# Fitting a minibinder to a phosphohistidine phosphatase

The target is a phosphohistidine phosphatase from a Planctomycetota bacterium, possibly just one domain of it.

Target sequence: MMIRWMLLRHAKSDWADSSLEDKERPLNPRGKKAAWSMGQKLAQNDLIPERILCSTALRTVQTLQGILQTLSQYSQRGVPEIVPEILFFDELYLANPETIVRVAQANHGGRSSLMCIGHNPGMELLASGLSAQEIEMKTAHLIVFEKQSEKPADWGNASEMYKGWKMTENLRGEGEGGQER

Starting design, a 69-residue minibinder: MKKLSLFEMLALFIDEIAEQKAKKKGSKEIKISLKDLKGNSKEIKEFMKKIANLDPKTAKKEIKKFLKK

Predicted complex (target, then binder):
């Protein structure tokens, strides 16, 4: 049995309006293209998750928006067999790695594939910890971890969520460039 | 007339959530488990049946109403 944990950093933000609070900051046009591109990559690589846990920040919601807009086009062509369950968490906003693990452990819902959409530095620190190597996660960067389990969808306790993962994909939405934020 | 797929309906829900957050409307958390789009909630299941037969523009209006409840 295989379980899959997918870590996605939101796409590139728009910094033009300095009056916005951070949670209100939207994607810029390149970030929107990258989110659409990530949806295509998920479909093409058979990586559509059964459940998505998404931060409540506008830029993470808009990253998810672009992904779903693309996947809806693929569903008309009969490609995707999985439609994600989507949950939003304020706790994922700028969460540290421990918080991301706790939210994932509490909310995987017994699914065999889970995506978390969030922010750095917590995302890249978690990815580095899971892979036992230094991982840089740029905007719209997806890291896929897979683990064998003895029982279907056995995520284990929070301590076990840190162990036994193998990185199997390292994908980035197209259109990313310039300053990261 | 073509029915909206579950993915298309999900995308319309997320479009509306993104619009609400961009306008800073609703200080309440919007916690939507869209598993109920296939699942056990009568209200959501009946709502999804209703919007599946609508054009995307009209479906979005109905989603706005639904999310304000």
């Amino acid at each position: 049995m295989m379980i899959r944990w997918m870590l996605l950093r939101h796409a590139k933000s728009d910094w033009a309006d300095s009056s916005l609070e951070d949670k209100e900051r939207p994607l810029n046009p390149r970030g929107k293209k990258a989110a659409w591109s990530m949806g295509q990559k998920l479909a093409q690589n058979d990586l559509i998750p059964e459940r998505i846990l998404c931060s409540t920040a506008l830029r993470t919601v808009q990253t998810l928006q672009g992904i779903l807009q693309t996947l809806s086009q693929y569903s008309q062509r009969g490609v995707p067999e999985i439609v994600p369950e989507i949950l939003f968490f304020d706790e994922l906003y700028l969460a540290n790695p421990e918080t991301i693990v706790r939210v994932a452990q509490a909310n995987h819902g017994g699914r065999s594939s889970l995506m978390c959409i969030g922010h750095n530095p917590g995302m890249e620190l978690l990815a580095s910890g899971l892979s036992a190597q230094e991982i840089e996660m740029k905007t719209a960067h997806l890291i896929v971890f897979e683990k064998q389990s003895e029982k279907p969808a056995d995520w284990g306790n929070a301590s076990e969520m840190y162990k036994g993962w193998k990185m199997t994909e390292n994908l980035r939405g197209e259109g990313e460039g310039g300053q990261e934020r | 007339m073509k029915k909206l797929s579950l993915f298309e309906m999900l995308a319309l829900f997320i479009d509306e959530i993104a619009e609400q957050k961009a306008k800073k409307k609703g200080s309440k958390e919007i916690k939507i488990s869209l598993k109920d789009l296939k699942g056990n909630s009568k209200e959501i299941k009946e709502f999804m049946k209703k919007i599946a037969n609508l054009d995307p523009k009209t479906a979005k209006k109905e989603i706005k109403k639904f999310l304000k409840k």

The binder's first helix lays F7, L10, A11 and I14 against a largely hydrophobic patch around target L64, L68, L71 and I86. Binder D15 hydrogen-bonds to target Q65 and Q69, and the loop after the helix passes target V83 and D90.

All structures and binding effects here are computed, not measured. Each mutant is built on the running best and compared with it. Changes are always in the binder, and the residues they touch are the target's.

## The first helix and its flanking loop

Do D15V and K21I affect binding? D15 bonds to Q65 and Q69, while K21 rests on L58 and V61 and bonds to the T56 backbone.

Prediction: Binding weakens sharply, with no reliable pose. Neither new side chain can hydrogen-bond, which may matter, though the two effects cannot be separated.

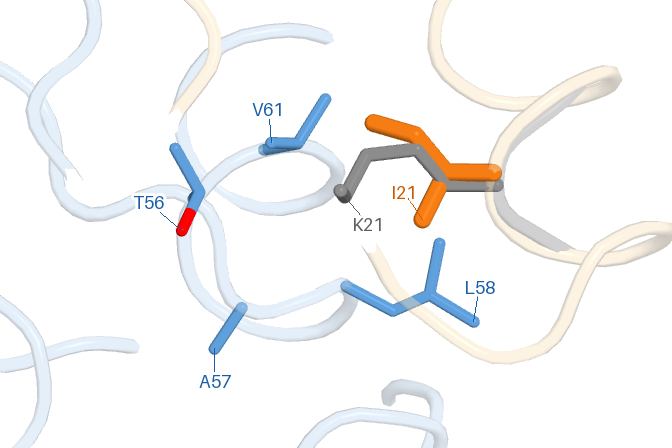
K21I overlaid on the earlier pose near target T56, L58 and V61, with the old side chain gray, the new one orange and target residues blue. Only one of the repeated predictions is pictured each time, with dashes for its possible hydrogen bonds; the description keeps to bonds found in a majority of the models.

Do D15E, I17V, A22E and I32V help, or are they a liability? D15 holds the glutamines, I17 grazes V61 and F88, A22 touches L58, and I32 has no regular partner.

Prediction: They are a major liability, leaving the placement uncertain. Glutamate may be too long at 15, or too polar beside L58.

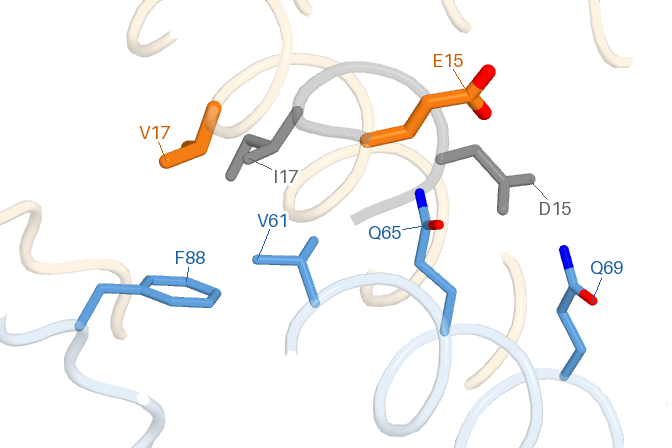
D15E and I17V with target V61, Q65, Q69 and F88.

Are E29Y and K35R deleterious? E29 lies against the similarly charged D90, and K35 brushes E85.

Prediction: Yes, strongly, and no convincing complex forms. Removing a repulsion sounds helpful, so the contacts don't explain this.

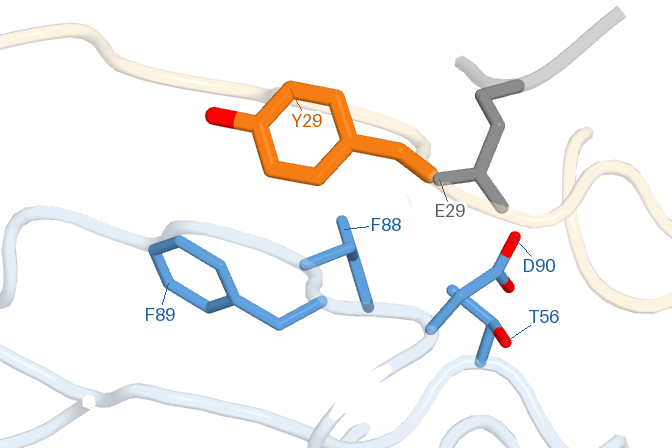
E29Y overlaid on the earlier pose near target T56, F88 and D90.

Do F7N, A18L and K21I alter binding? F7 nestles among L71, S72, S75 and V83. A18 skims L58, V61, Q62 and Q65, and K21 reaches T56, L58 and V61.

Prediction: Binding is much weaker, without a dependable pose. Polar asparagine in a greasy pocket is one plausible cause.

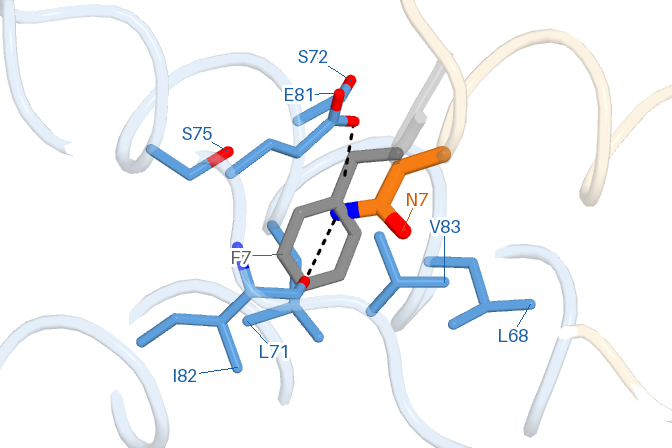
F7N with target L68, L71, S72 and V83.

Are K38H and S41N a help or a hindrance? K38 leans on V83, while S41 makes no lasting contact.

Prediction: They improve binding, and this mutant becomes the running best. H38 touches both V83 and E85, and N41 stays off the target. The broader contact may contribute.

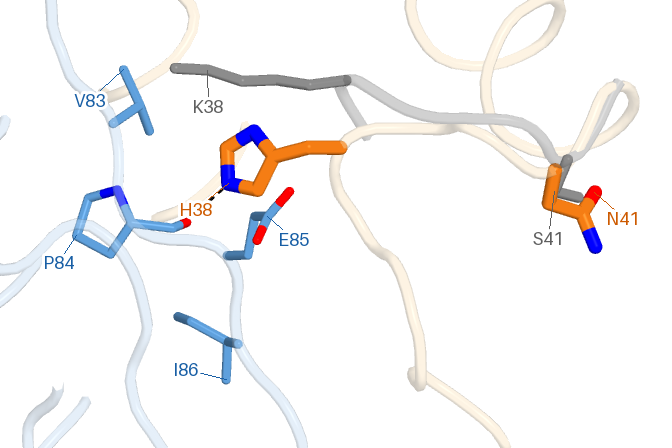
K38H and S41N near target V83 and E85, with the old binder overlaid on the new pose.

## The hydrophobic face

Do F7D, E8D and I14V harm binding? F7 now contacts I48, L71, S72, S75, V83 and P84. E8 grazes S72, and I14 sits among L64, Q65, L68, I86 and F88.

Prediction: Yes, severely, and the binder finds no settled position. The cost of burying aspartate at 7 is a likely reason.

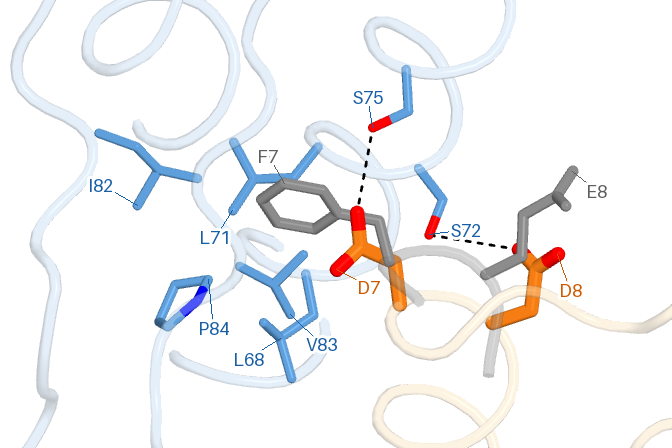
F7D and E8D with target L71, S72, S75 and V83.

Do I14F, D15L, K21R and H38V affect binding? I14 occupies the central patch, D15 holds the glutamines, K21 reaches T56, L58 and V61, and H38 touches V83 and E85.

Prediction: Binding falls steeply, with no trustworthy pose. Phenylalanine may crowd the patch, and leucine cannot supply D15's hydrogen bonds.

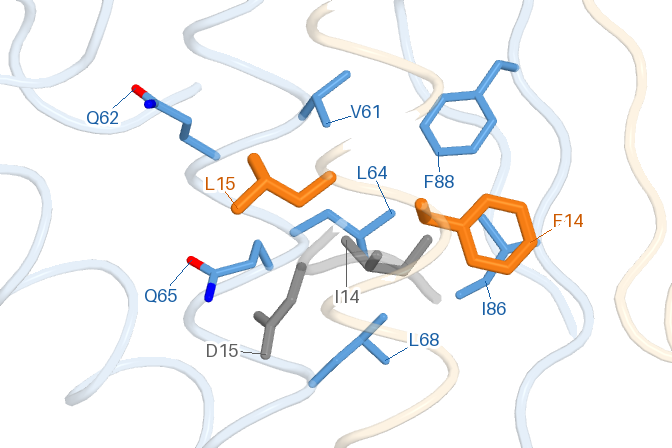
I14F and D15L with target L64, Q65, L68 and F88.

Are L6E and F7I an asset or a liability? L6 rests on V83, and F7 fills the pocket by L71.

Prediction: They improve binding and are carried forward. E6 still touches V83, while I7 keeps L71, S72 and V83. A compact hydrophobic side chain seems sufficient here, though either change could drive the gain.

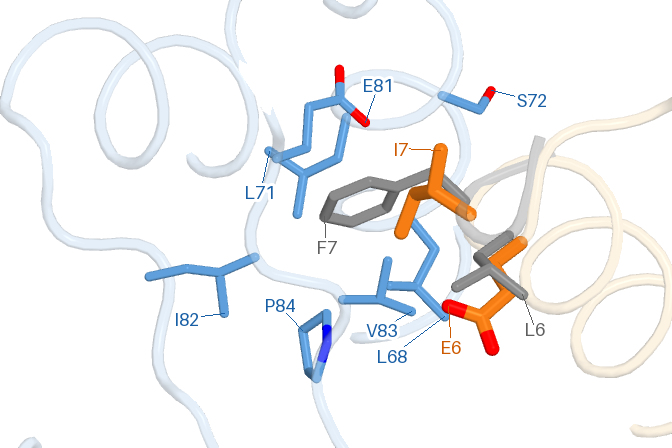
F7I and L6E with target L71, S72 and V83.

Are E6L, K21L and H38G deleterious? E6 touches V83, K21 meets T56, L58 and V61, and H38 now leans on E85.

Prediction: No, they are about neutral, so the running best stands. L6 keeps V83, L21 keeps only V61, and G38 hardly reaches the target, while binder I14 picks up I86. The bond to T56 looks dispensable.

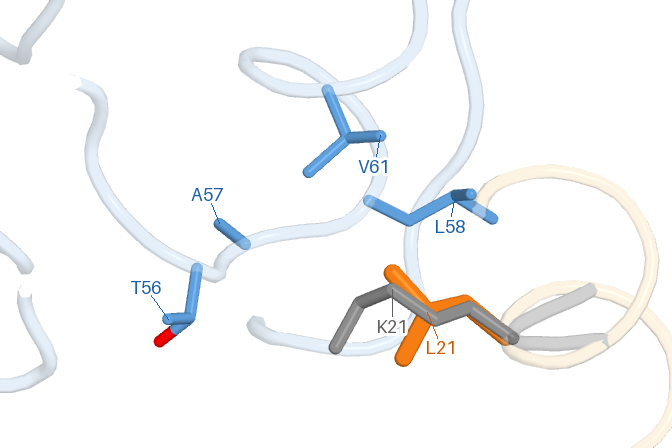
K21L with target T56, L58 and V61.

Do I14K and A22P change binding? I14 lies against L64, Q65, L68 and F88, and A22 against L58.

Prediction: Binding weakens drastically, and no credible pose remains. Lysine would bring charge into a hydrophobic patch, and proline could distort the helix.

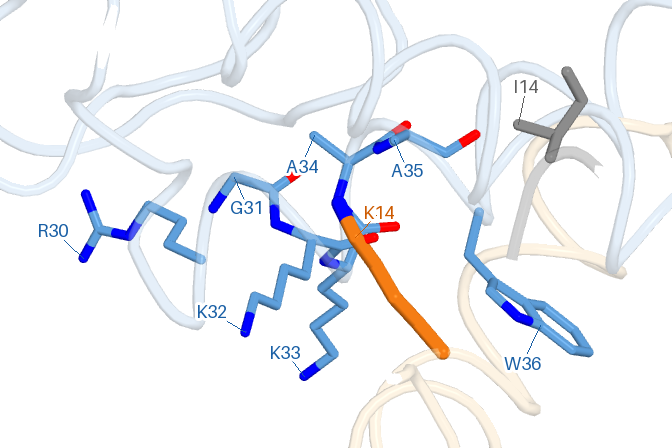
I14K overlaid on the earlier pose, with target residues R30 through W36 drawn.

Do I14V, K21T, K25E and K35H help or hurt? I14 and K21 have the partners just described. K25 pairs with D17 and touches L20, and K35 skims L87 and F88.

Prediction: Neither, and they are not kept. V14 holds L64, Q65 and L68, T21 touches L58, E25 disengages, and H35 grazes E85 and R111. Binder K24 gains a salt bridge to target E24, perhaps compensating. Valine's tolerance here suggests the earlier I14V mutant suffered mainly from its aspartates.

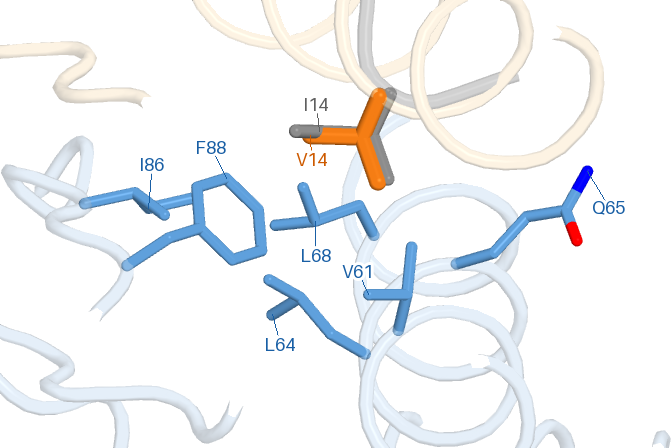
I14V with target L64, Q65, L68 and F88.

Are I7M and A11M harmful? I7 contacts L71, S72 and V83, and A11 faces L68.

Prediction: Yes, binding is weaker. M7 keeps those partners and adds a backbone bond to E81. M11 extends to Q69, and binder D15 loses its bond there, so the longer side chain may be intruding.

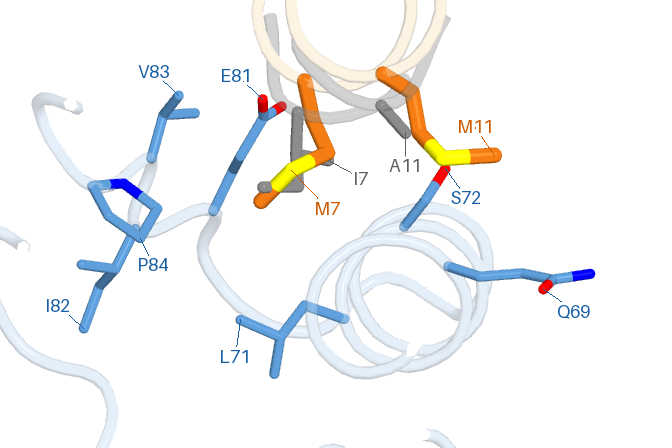
I7M and A11M with target Q69, L71, S72 and V83.

## The target's strand and the helix rim

Do S5T, E19D, D36N and F47I affect binding? None of the old residues touches the target consistently.

Prediction: Binding improves, giving a new running best. T5 bonds to S75, D19 brushes Q65, and I47 stays clear. N36 rests on L87 and bonds to the F88 backbone, possibly helping seat the loop along the target's strand.

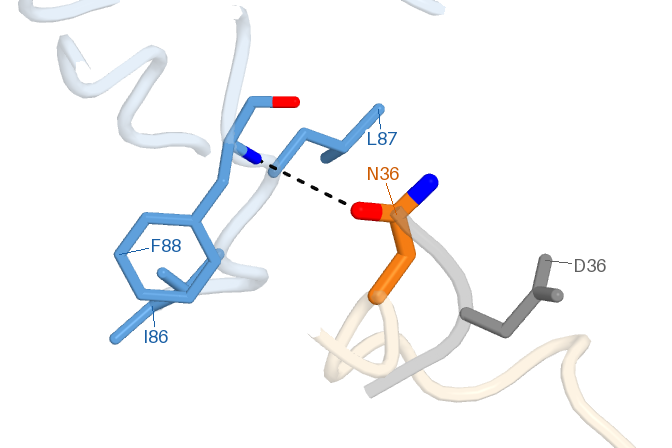
D36N with target I86, L87 and F88.

Are K21L, I32G and H38G a benefit or a liability? K21 meets T56, L58 and V61, I32 has no steady partner, and H38 touches E85.

Prediction: They improve binding and are kept. L21 touches V61, and the glycines make little or no contact. Binder I30 now lies on T56 and F88, and binder K28 pairs with target E24, though some packing elsewhere is lost. Glycine may let the loop resettle. K21L and H38G were neutral alongside E6L, which hints at I32G, but the background also differs.

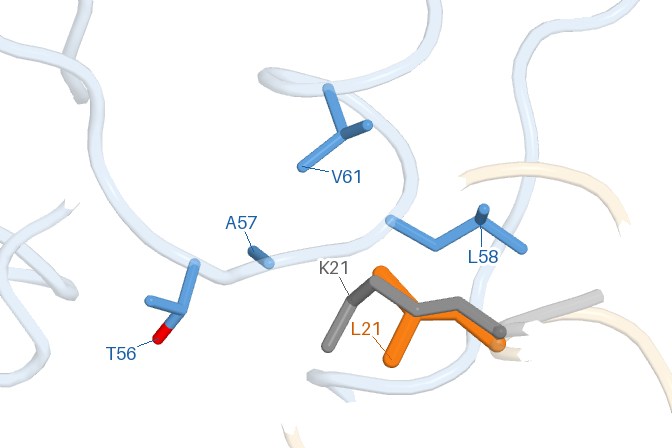
K21L with target T56, L58 and V61.

Are E6I, E8Y and L37E deleterious? E6 touches V83, E8 touches S72, and L37 bonds backbone to backbone with I86.

Prediction: Yes, binding drops. I6 and Y8 keep the same partners, but E37 loses its bond and only grazes E85. Binder K35 also loses its backbone bond to F88 and salt bridge to D90. Glutamate near the acidic E85 may push the loop away.

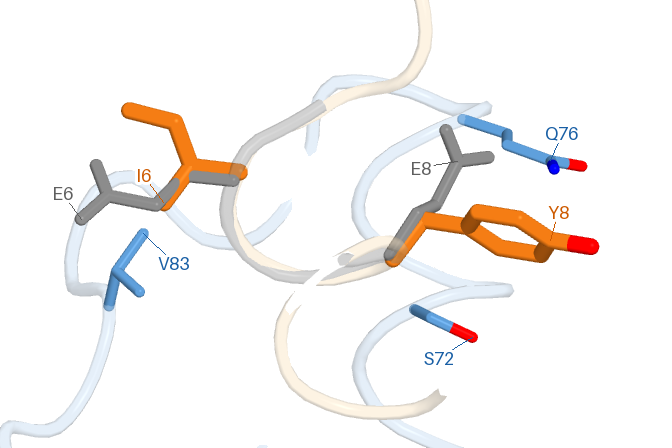
E8Y and E6I with target S72, Q76 and V83.

Do E6M, A18N, K35M and L37F alter binding? E6 touches V83, and A18 skims the surface near Q62. K35 holds F88 and D90, and L37 pairs with I86.

Prediction: Binding weakens greatly. M6 adds a backbone bond to E81, N18 bonds to Q62 and Q65, and F37 lies on I86 and F88. M35, however, gives up both the backbone bond and the salt bridge, a loss that may outweigh those gains.

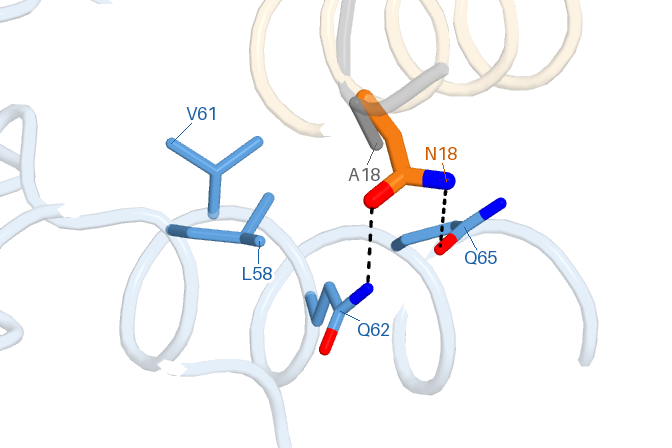
A18N with target L58, V61, Q62 and Q65.

Do I7N, L21I and G26K help or hinder? I7 touches L71, S72 and E81, L21 touches V61, and G26 has no regular contact.

Prediction: They hinder binding. N7 leaves L71 and S72 to bond with E81 and the I82 backbone. I21 shifts to L58, which binder A22 releases, and K26 stays free. Polar bonds at 7 seem a poor substitute for hydrophobic packing.

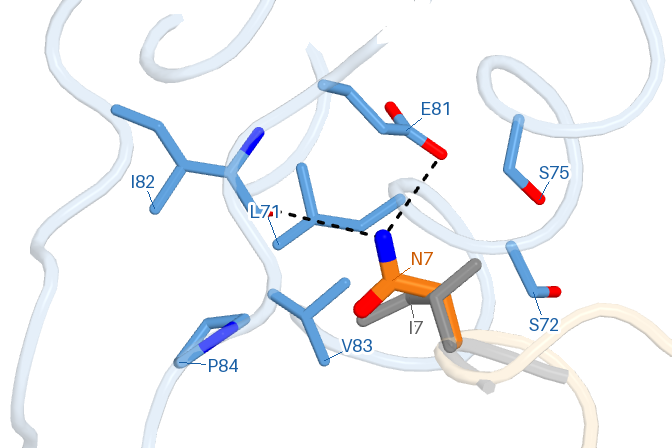
I7N with target L71, S72, E81 and I82.

Are E8R, L10F and L37F detrimental? E8 touches S72, L10 rests on I86, and L37 pairs with the I86 backbone.

Prediction: No, they are roughly neutral and are not kept. R8 adds Q76, F10 moves to V83, and F37 keeps its bond while touching F88. Binder I14 loses L64, so gains and losses may cancel. L37F appears tolerable, making it a less likely cause of the earlier drop.

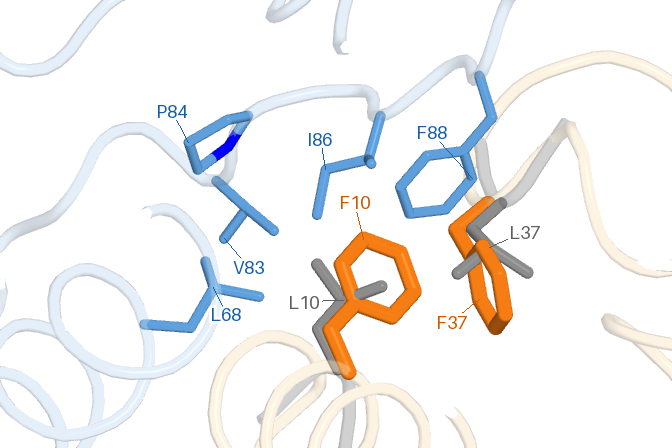
L10F and L37F with target V83, I86 and F88.

## What this target wants

The overall best is the K21L, I32G and H38G mutant, which also inherits S5T, L6E, F7I, E19D, D36N, S41N and F47I. It is predicted to bind far better than the starting design, with a confidently modelled interface.

Final design: MKKLTEIEMLALFIDEIADQLAKKKGSKEIKGSLKNLGGNNKEIKEIMKKIANLDPKTAKKEIKKFLKK

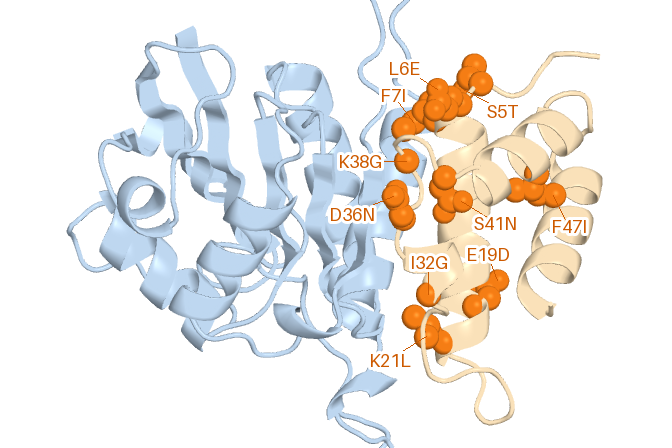
The final complex, with the target pale blue, the binder pale orange and side chains that differ from the start as orange spheres.

The predictions favor a modestly sized hydrophobic face on the first helix: isoleucine at 7 against target L71, leucine at 10 on I86, alanine at 11 on L68, and isoleucine or valine at 14 by L64. They also favor aspartate at 15 for target Q65 and Q69. Every mutant replacing it scores far worse, though always with other changes. Position 21 accepts leucine and needs no hydrogen bond.

In the loop, they favor binder I30 on target T56 and F88, K28 near target E24, and backbone pairing of binder 35 and 37 with target F88 and I86. Lysine at 35 supplies a salt bridge to D90, leucine or phenylalanine suits 37, and glycine fits at 32 and 38.

Because changes come in groups, the warnings are inferences: avoid polar residues at 7, charge at 14, bulk at 11 or 14, proline at 22, and anything that pulls the loop off the target's strand.